Substitutions in a minibinder directed at a Mitsuokella YopX domain protein

The target is a YopX protein domain-containing protein from Mitsuokella.

Target sequence: MSKYEKMAKYLGVEMNAPFNVKAATGYIFGCPYRVTENGIYDRSGNRAQLNELGAMFSGTTKIVPCENKREAMHMGDIFYYIDIDGNIKYGYWMNECKHLGIFGNVFKNKDEAREYSNKIQVILNNRK

Starting minibinder sequence: NSKEAELAELIEELDFRLDIVAEMIERYQELKKNPGANPAELEVLLSIIKTAIADVIAVAQKIEEEIKKIEAEQ

All structures and outcomes described here come from computational prediction, and none has been measured in an assay.

In round 1, with Met24→Ile/Glu26→Thr in its first helix, the binder is predicted to underperform the starting design. Originally, Met24 rests against target Leu50 and Leu53, and Glu26 forms a salt bridge with target Arg47. The variant cannot be placed reliably on the target, so its contacts are unknown. Losing the charge may matter, as may introducing β-branched side chains into a helix. The starting design remains the running best.

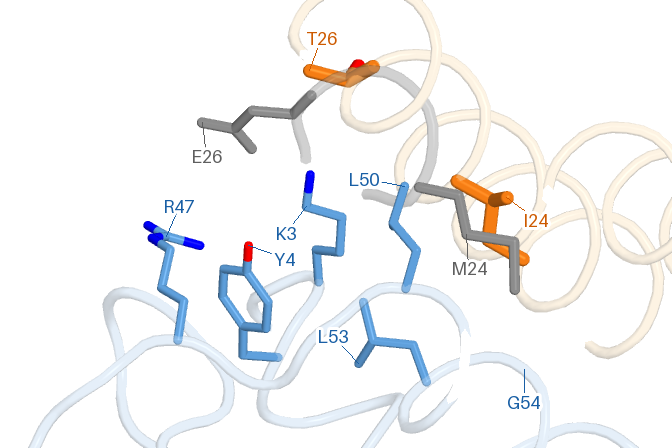
Met24→Ile/Glu26→Thr, with old side chains in gray, new ones in orange and target residues, including Arg47, Leu50 and Leu53, in blue. Dashes in these pictures mark polar contacts in a single prediction; only those that persist from model to model count as bonds in the text.

Round 2 introduces Glu23→Met/Leu45→Asn, which can be regarded as a predicted upgrade to binding. In the first helix, Glu23 pairs with target Lys3 and Arg47 and hydrogen-bonds to Tyr4, whereas methionine lies against target Met7, Ile40, Leu53 and Phe57. Position 45, in the second helix, touches target Leu50 either way, and binder Arg27 and Glu30 gain contacts around target Arg47 to Leu50. Covering nonpolar surface plausibly outweighs the lost ion pairs, although neither substitution is tested alone. Both are carried forward.

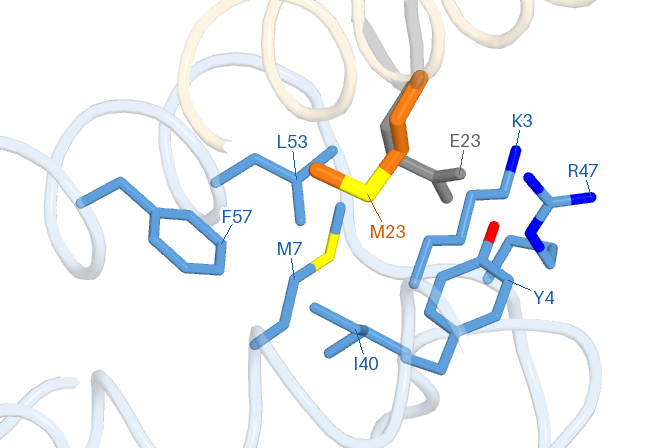
Glu23→Met among target Lys3, Tyr4, Met7, Ile40, Arg47, Leu53 and Phe57.

Round 3 tests Ile20→Leu/Met24→Tyr/Arg27→Tyr/Tyr28→Asp, with no appreciable consequence for predicted complex formation. Leu20 adds target Met7 to its contact with Phe57, and both new tyrosines retain their predecessors' packing partners. The hydrogen bonding of position 27 moves from the target backbone at Arg47 and Ala48 to Ile40, while Asp28 only grazes target Leu50. Binder Asp19 and Glu26 gain salt bridges as Glu30 loses its own. These changes may cancel, and the set is not kept.

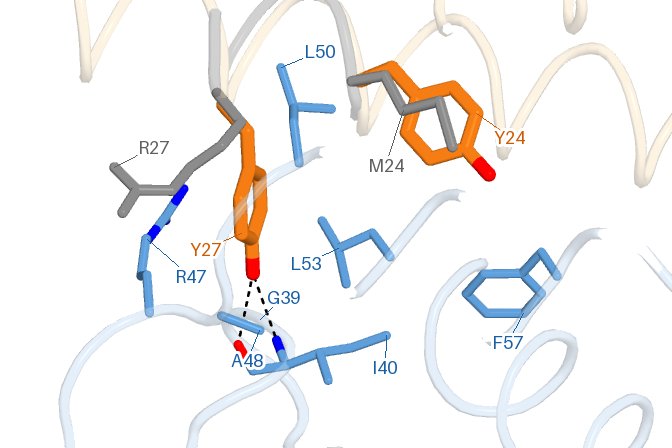
Arg27→Tyr and Met24→Tyr near target Ile40, Arg47, Ala48, Leu50 and Leu53.

In round 4, with Phe16→Leu/Ile20→Val in place, the target is expected to be engaged about as well as by the running best. Phe16, in the first helix, spans target Lys6, Met7, Tyr10 and Phe57, of which leucine reaches only Met7 and Tyr10. Val20 still meets target Phe57. Binder Met23 and Tyr28 lose some packing, perhaps offset by a new salt bridge from Asp19 to target Lys6. The running best is unchanged.

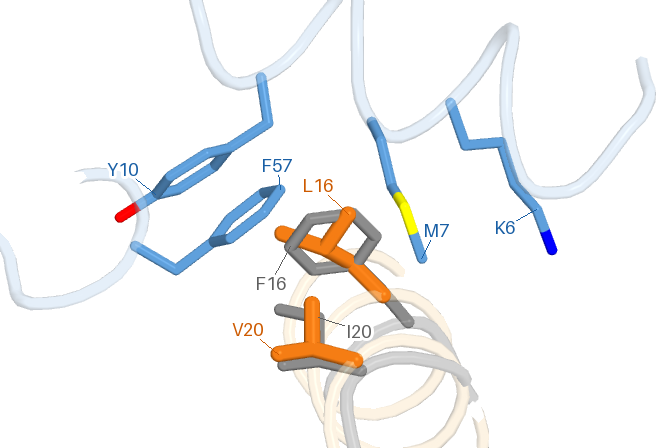
Phe16→Leu/Ile20→Val beside target Lys6, Met7, Tyr10 and Phe57.

With Tyr28→Arg/Glu30→Leu in round 5, the predicted affinity of the binder for the target falls. Arginine preserves the contact of position 28 with target Leu50, but Leu30 gives up the salt bridge to target Arg47 and finds no lasting partner. Removing an acid and adding a base near a target arginine is plausibly unfavorable, and the pair is discarded.

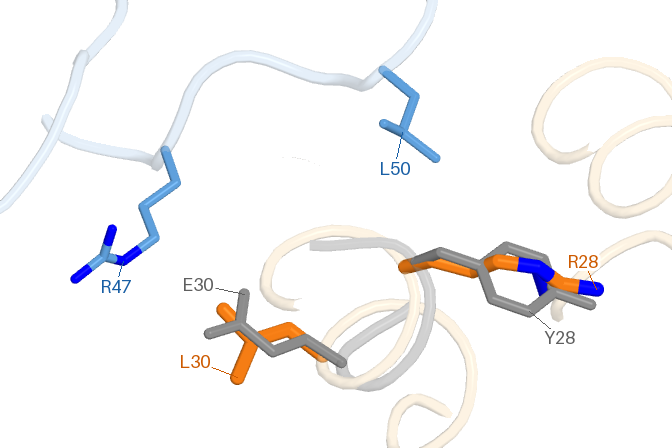
Tyr28→Arg/Glu30→Leu with target Arg47 and Leu50.

In round 6, with Ile20→Gln/Arg27→Gln/Glu30→His/Ile48→Asp, the modelled binder appears to underperform the running best by a wide margin. No dependable bound arrangement emerges. Beforehand, Ile20 contacts target Phe57, Arg27 and Glu30 hold the target loop around Arg47, and Ile48 in the second helix contacts target Asn51. Making both isoleucines polar while removing a salt bridge could explain the loss, but the individual effects cannot be separated.

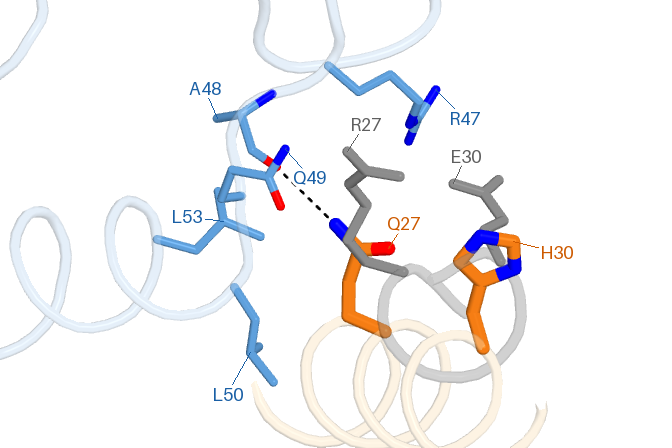
Arg27→Gln and Glu30→His near target Arg47, Ala48, Leu50 and Leu53.

Round 7 brings Asp15→Asn/Asp19→Gln/Leu31→Phe/Asn45→Ile, which amounts to a large downgrade to predicted binding. In the running best, Asp15 pairs with target Lys6, Asp19 lies against target Lys3, and Leu31 and Asn45 both touch target Leu50. The variant's position is uncertain. Neutralizing the acids that face the lysines may weaken electrostatic attraction, and phenylalanine may crowd target Leu50.

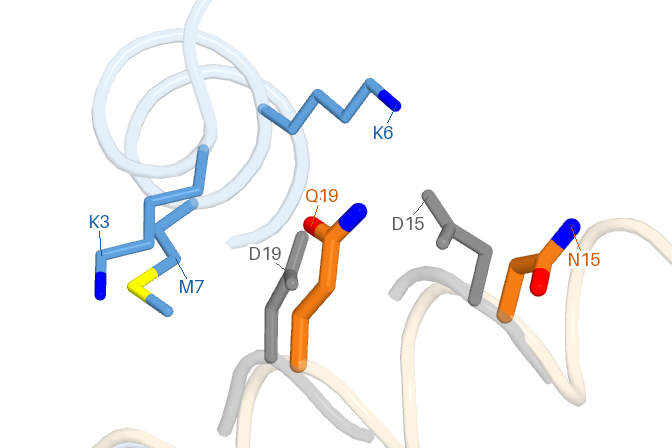
Asp19→Gln and Asp15→Asn with target Lys3, Lys6 and Met7.

Round 8 tests Asp19→Glu/Ile49→Ala, and the computed consequence for complex formation is a large loss. The original residues contact target Lys3 and Leu50, respectively, and the new complex is too uncertain to interpret. Glutamate keeps the charge but extends its reach, while alanine removes most of a hydrophobic side chain from the second helix. Either could disturb the fit.

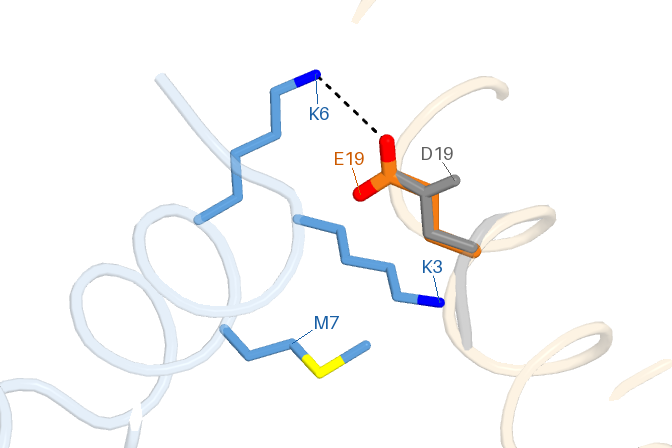
Asp19→Glu beside target Lys3, Lys6 and Met7.

In round 9, with Glu30→Leu/Ile48→Leu in place, the target is predicted to be engaged far worse than by the running best. Leu30 cannot replace the salt bridge to target Arg47, and without a trustworthy model the fate of the contact between position 48 and target Asn51 is unknown. Glu30→Leu accompanies a smaller loss in round 5, which suggests that side-chain shape at 48 also matters.

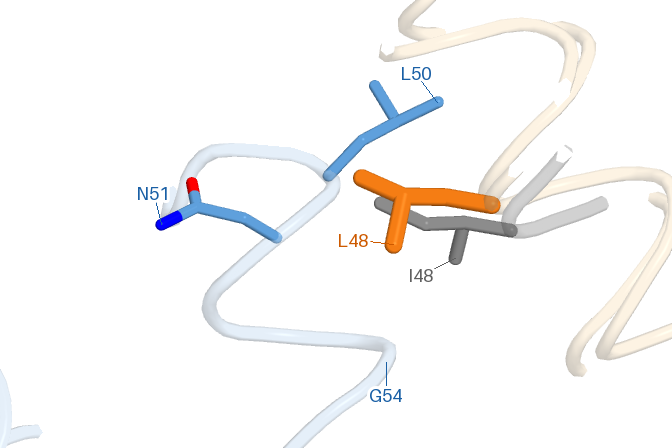
Ile48→Leu with target Leu50, Asn51 and Gly54.

With Ile20→Leu/Arg27→His/Asn45→Trp in round 10, computed affinity falls steeply, and no binding geometry is well supported. Leu20, facing target Phe57, is tolerated within the round 3 set, so suspicion rests more on its companions. Histidine may fail to reproduce the hydrogen bonds from Arg27 to the backbone of target Arg47 and Ala48, and tryptophan may be too large for the space Asn45 occupies beside target Leu50.

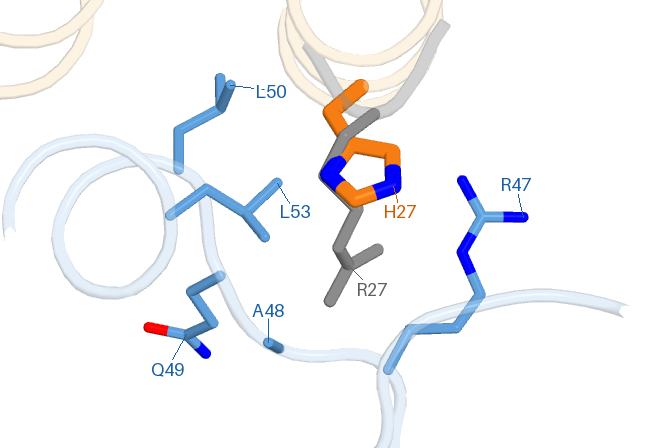
Arg27→His near target Arg47, Ala48, Gln49, Leu50 and Leu53.

In round 11, with Asp15→Thr/Arg17→Gly/Glu30→Gln, the binder is predicted to fall far short of the running best. The substitutions remove the acids that pair with target Lys6 and Arg47, and the variant has no reliable placement. Arg17 only brushes target Tyr10 and Phe57, but glycine there could destabilize the helix that carries most of the interface.

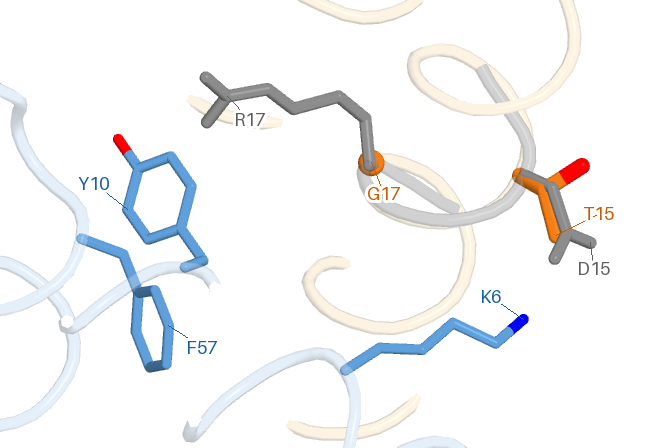
Arg17→Gly and Asp15→Thr, superimposed on the earlier design's pose, with target Lys6, Tyr10 and Phe57.

Round 12 introduces Asp15→Glu/Arg27→Gln, which represents an upgrade to predicted binding. Glu15 has no persistent contact where Asp15 pairs with target Lys6. Gln27 retains packing against target Arg47 and Leu50 and a hydrogen bond to the Ala48 backbone, but no longer reaches Leu53. Binder Met23 and Tyr28 also lose packing, so the contacts do not explain the gain. Removing a positive charge beside target Arg47 is one possible contribution, though clearly insufficient in rounds 3, 6 and 10. Both substitutions are carried forward.

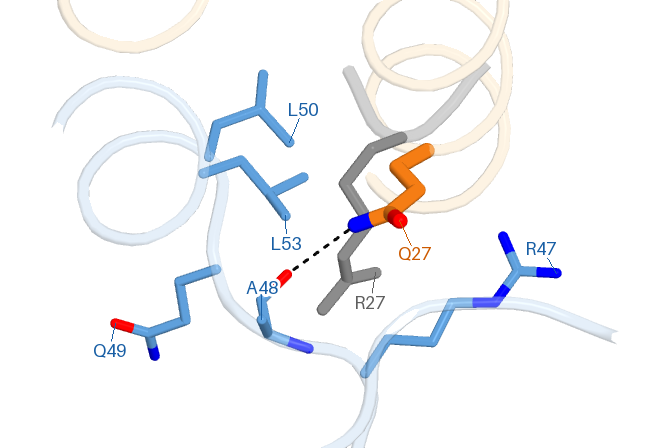
Arg27→Gln near target Arg47, Ala48, Gln49, Leu50 and Leu53.

Round 13 tests Phe16→Leu/Asp19→Glu, and the result for modelled complex formation is a loss. Leu16 keeps target Lys6, Met7 and Tyr10 but loses Phe57, while Glu19 touches target Lys3 as aspartate does. Leu16 also lacks the Phe57 contact in the neutral round 4, and Glu19 features in the loss of round 8, so the longer acid may contribute. The differing backgrounds leave this tentative.

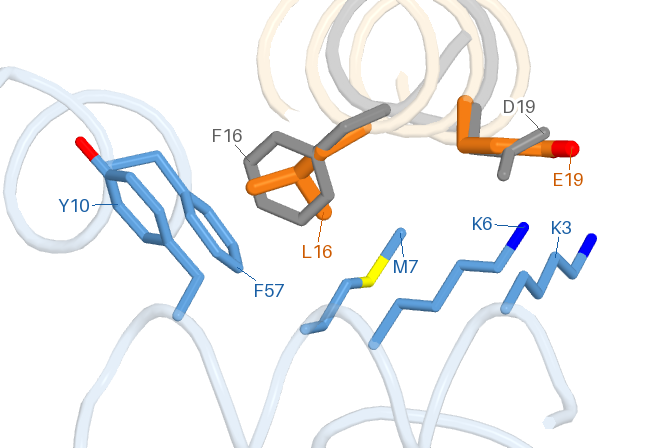
Phe16→Leu/Asp19→Glu with target Lys3, Lys6, Met7, Tyr10 and Phe57.

In round 14, with Phe16→Ile/Ile20→Tyr/Met24→Val/Glu26→Trp in place, predicted engagement of the target is far poorer than with the running best. The original residues at 16, 20 and 24 cover the target's nonpolar surface from Tyr10 through Phe57 to Leu50, and Glu26 pairs with target Arg47. The new contacts cannot be assigned. Tyr20 may crowd this surface, Val24 may be too short, and Trp26 cannot form the salt bridge.

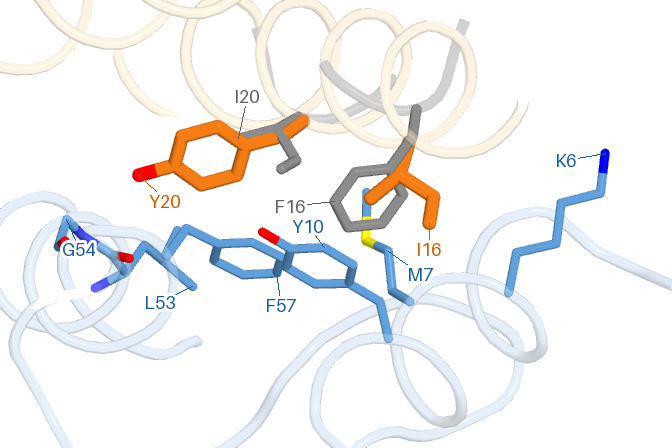
Phe16→Ile and Ile20→Tyr near target Met7, Tyr10, Leu53 and Phe57.

With Phe16→Glu/Ile20→Lys/Met24→Asp/Ile48→Val in round 15, expected affinity drops sharply, and no credible complex is obtained. Charged groups replace the side chains that cover target Met7, Tyr10, Leu50, Leu53 and Phe57, and valine shortens the residue beside target Leu50 and Asn51. The cost of stripping water from charges against a hydrophobic surface is a likely explanation.

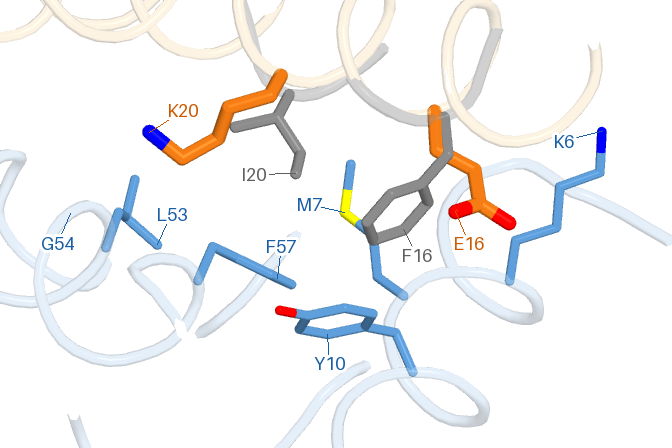
Phe16→Glu and Ile20→Lys, superimposed on the earlier design's pose, with target Met7, Tyr10, Leu53 and Phe57.

In round 16, with Phe16→Val/Met23→Ile/Ala52→His/Ala58→Arg, the binder is predicted to outbind the running best. Val16, though smaller, keeps all the partners of phenylalanine. Ile23 stays on target Met7 and exchanges Ile40 and Leu53 for Tyr4. In the second helix, where Ala52 has no stable contact, histidine lies against target Gly54 and Phe57 and hydrogen-bonds to the Gly54 backbone, which the absence of a side chain leaves accessible. Arg58 has no regular partner. Elsewhere, binder Glu12, Glu13 and Ile20 gain contacts with target Lys9, Tyr10 and Met7, respectively, while Gln27 leaves target Arg47. The broader interface plausibly accounts for the gain, though no substitution can be credited alone. All four are carried forward.

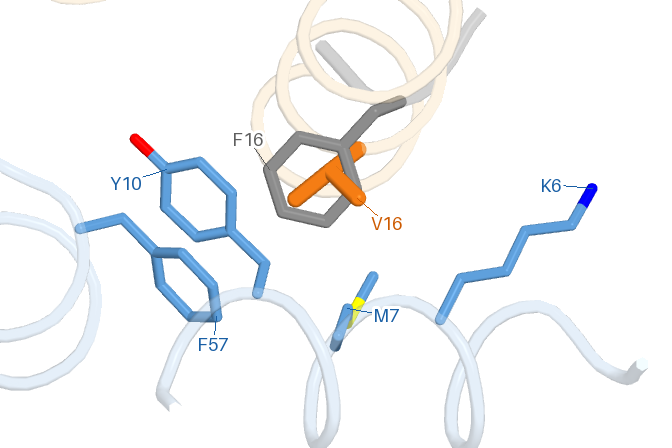
Phe16→Val beside target Lys6, Met7, Tyr10 and Phe57.

Round 17 brings Ile20→Val/Asp55→Leu/Val56→Ala, which can be read as an upgrade to computed binding. Val20 preserves the contacts with target Met7 and Phe57. In the second helix, Leu55 settles against target Ser58, which aspartate scarcely reaches, and position 56 has no consistent target contact in either form. Replacing a charge with a helix-favoring nonpolar residue at the interface edge may help, but that effect is not isolated. All three are carried forward.

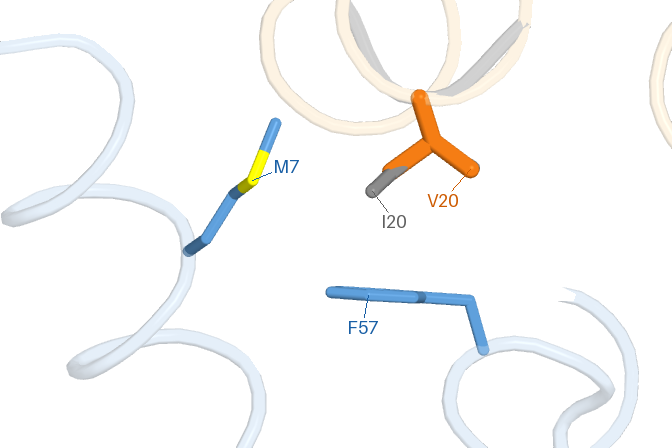
Ile20→Val with target Met7 and Phe57.

Round 18 tests Asn34→Ala/Val44→Ala/Ser47→Ala, which makes essentially no difference to predicted complex formation. Binder position 34 lies in a loop, and 44 and 47 lie in the second helix. None maintains contact with the target before or after substitution, consistent with the neutral outcome. The alanines are not retained.

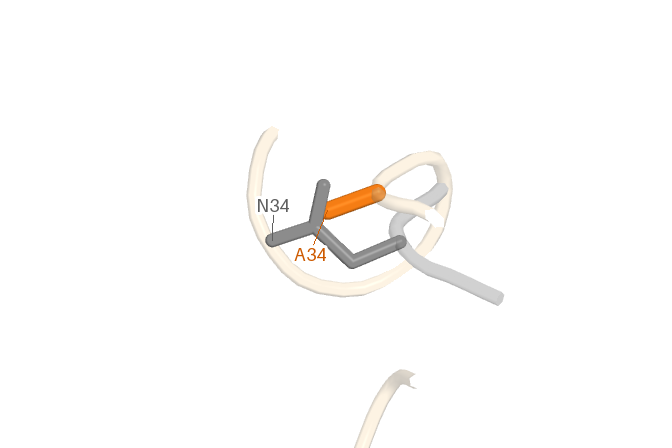
Asn34→Ala, with no target residue near enough to be drawn.

The best design overall is that of round 17, which is predicted to bind far better than the start and has a confidently modelled interface. It carries Asp15→Glu/Phe16→Val/Ile20→Val/Glu23→Ile/Arg27→Gln in the first helix and Leu45→Asn/Ala52→His/Asp55→Leu/Val56→Ala/Ala58→Arg in the second.

Final sequence: NSKEAELAELIEELEVRLDVVAIMIEQYQELKKNPGANPAELEVNLSIIKTHIALAIRVAQKIEEEIKKIEAEQ

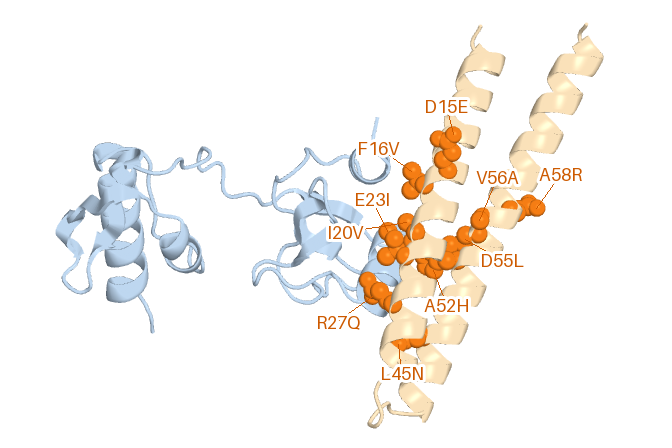
The final complex, with the target in pale blue, the binder in pale orange and side chains that differ from the start as orange spheres.

The predictions favor a hydrophobic stripe at binder positions 16, 20, 23 and 24, covering target Tyr4, Met7, Tyr10, Leu50, Leu53 and Phe57. Valine suffices at 16 and 20, methionine or isoleucine suits 23, and 24 appears to need the reach of methionine or tyrosine. On the second helix, they favor Asn45, Ile48 and Ile49 around target Leu50, a histidine at 52 that both packs and hydrogen-bonds at target Gly54, and leucine at 55 beside target Ser58. Polar residues border this core. In the final model, Gln27 hydrogen-bonds to the target backbone at Ala48 and Leu50, Arg17 to target Tyr10 and the Phe57 backbone, and acids at 12, 15 and 19 face target Lys9, Lys6 and Lys3.

The predictions disfavor charges in the hydrophobic stripe, short side chains at 24, glycine at 17, bulky residues at 45, and replacement of binder Asp19, Glu26, Glu30, Ile48 or Ile49. Because every round combines substitutions, these preferences are inferred from groups of changes and remain tentative for any single position.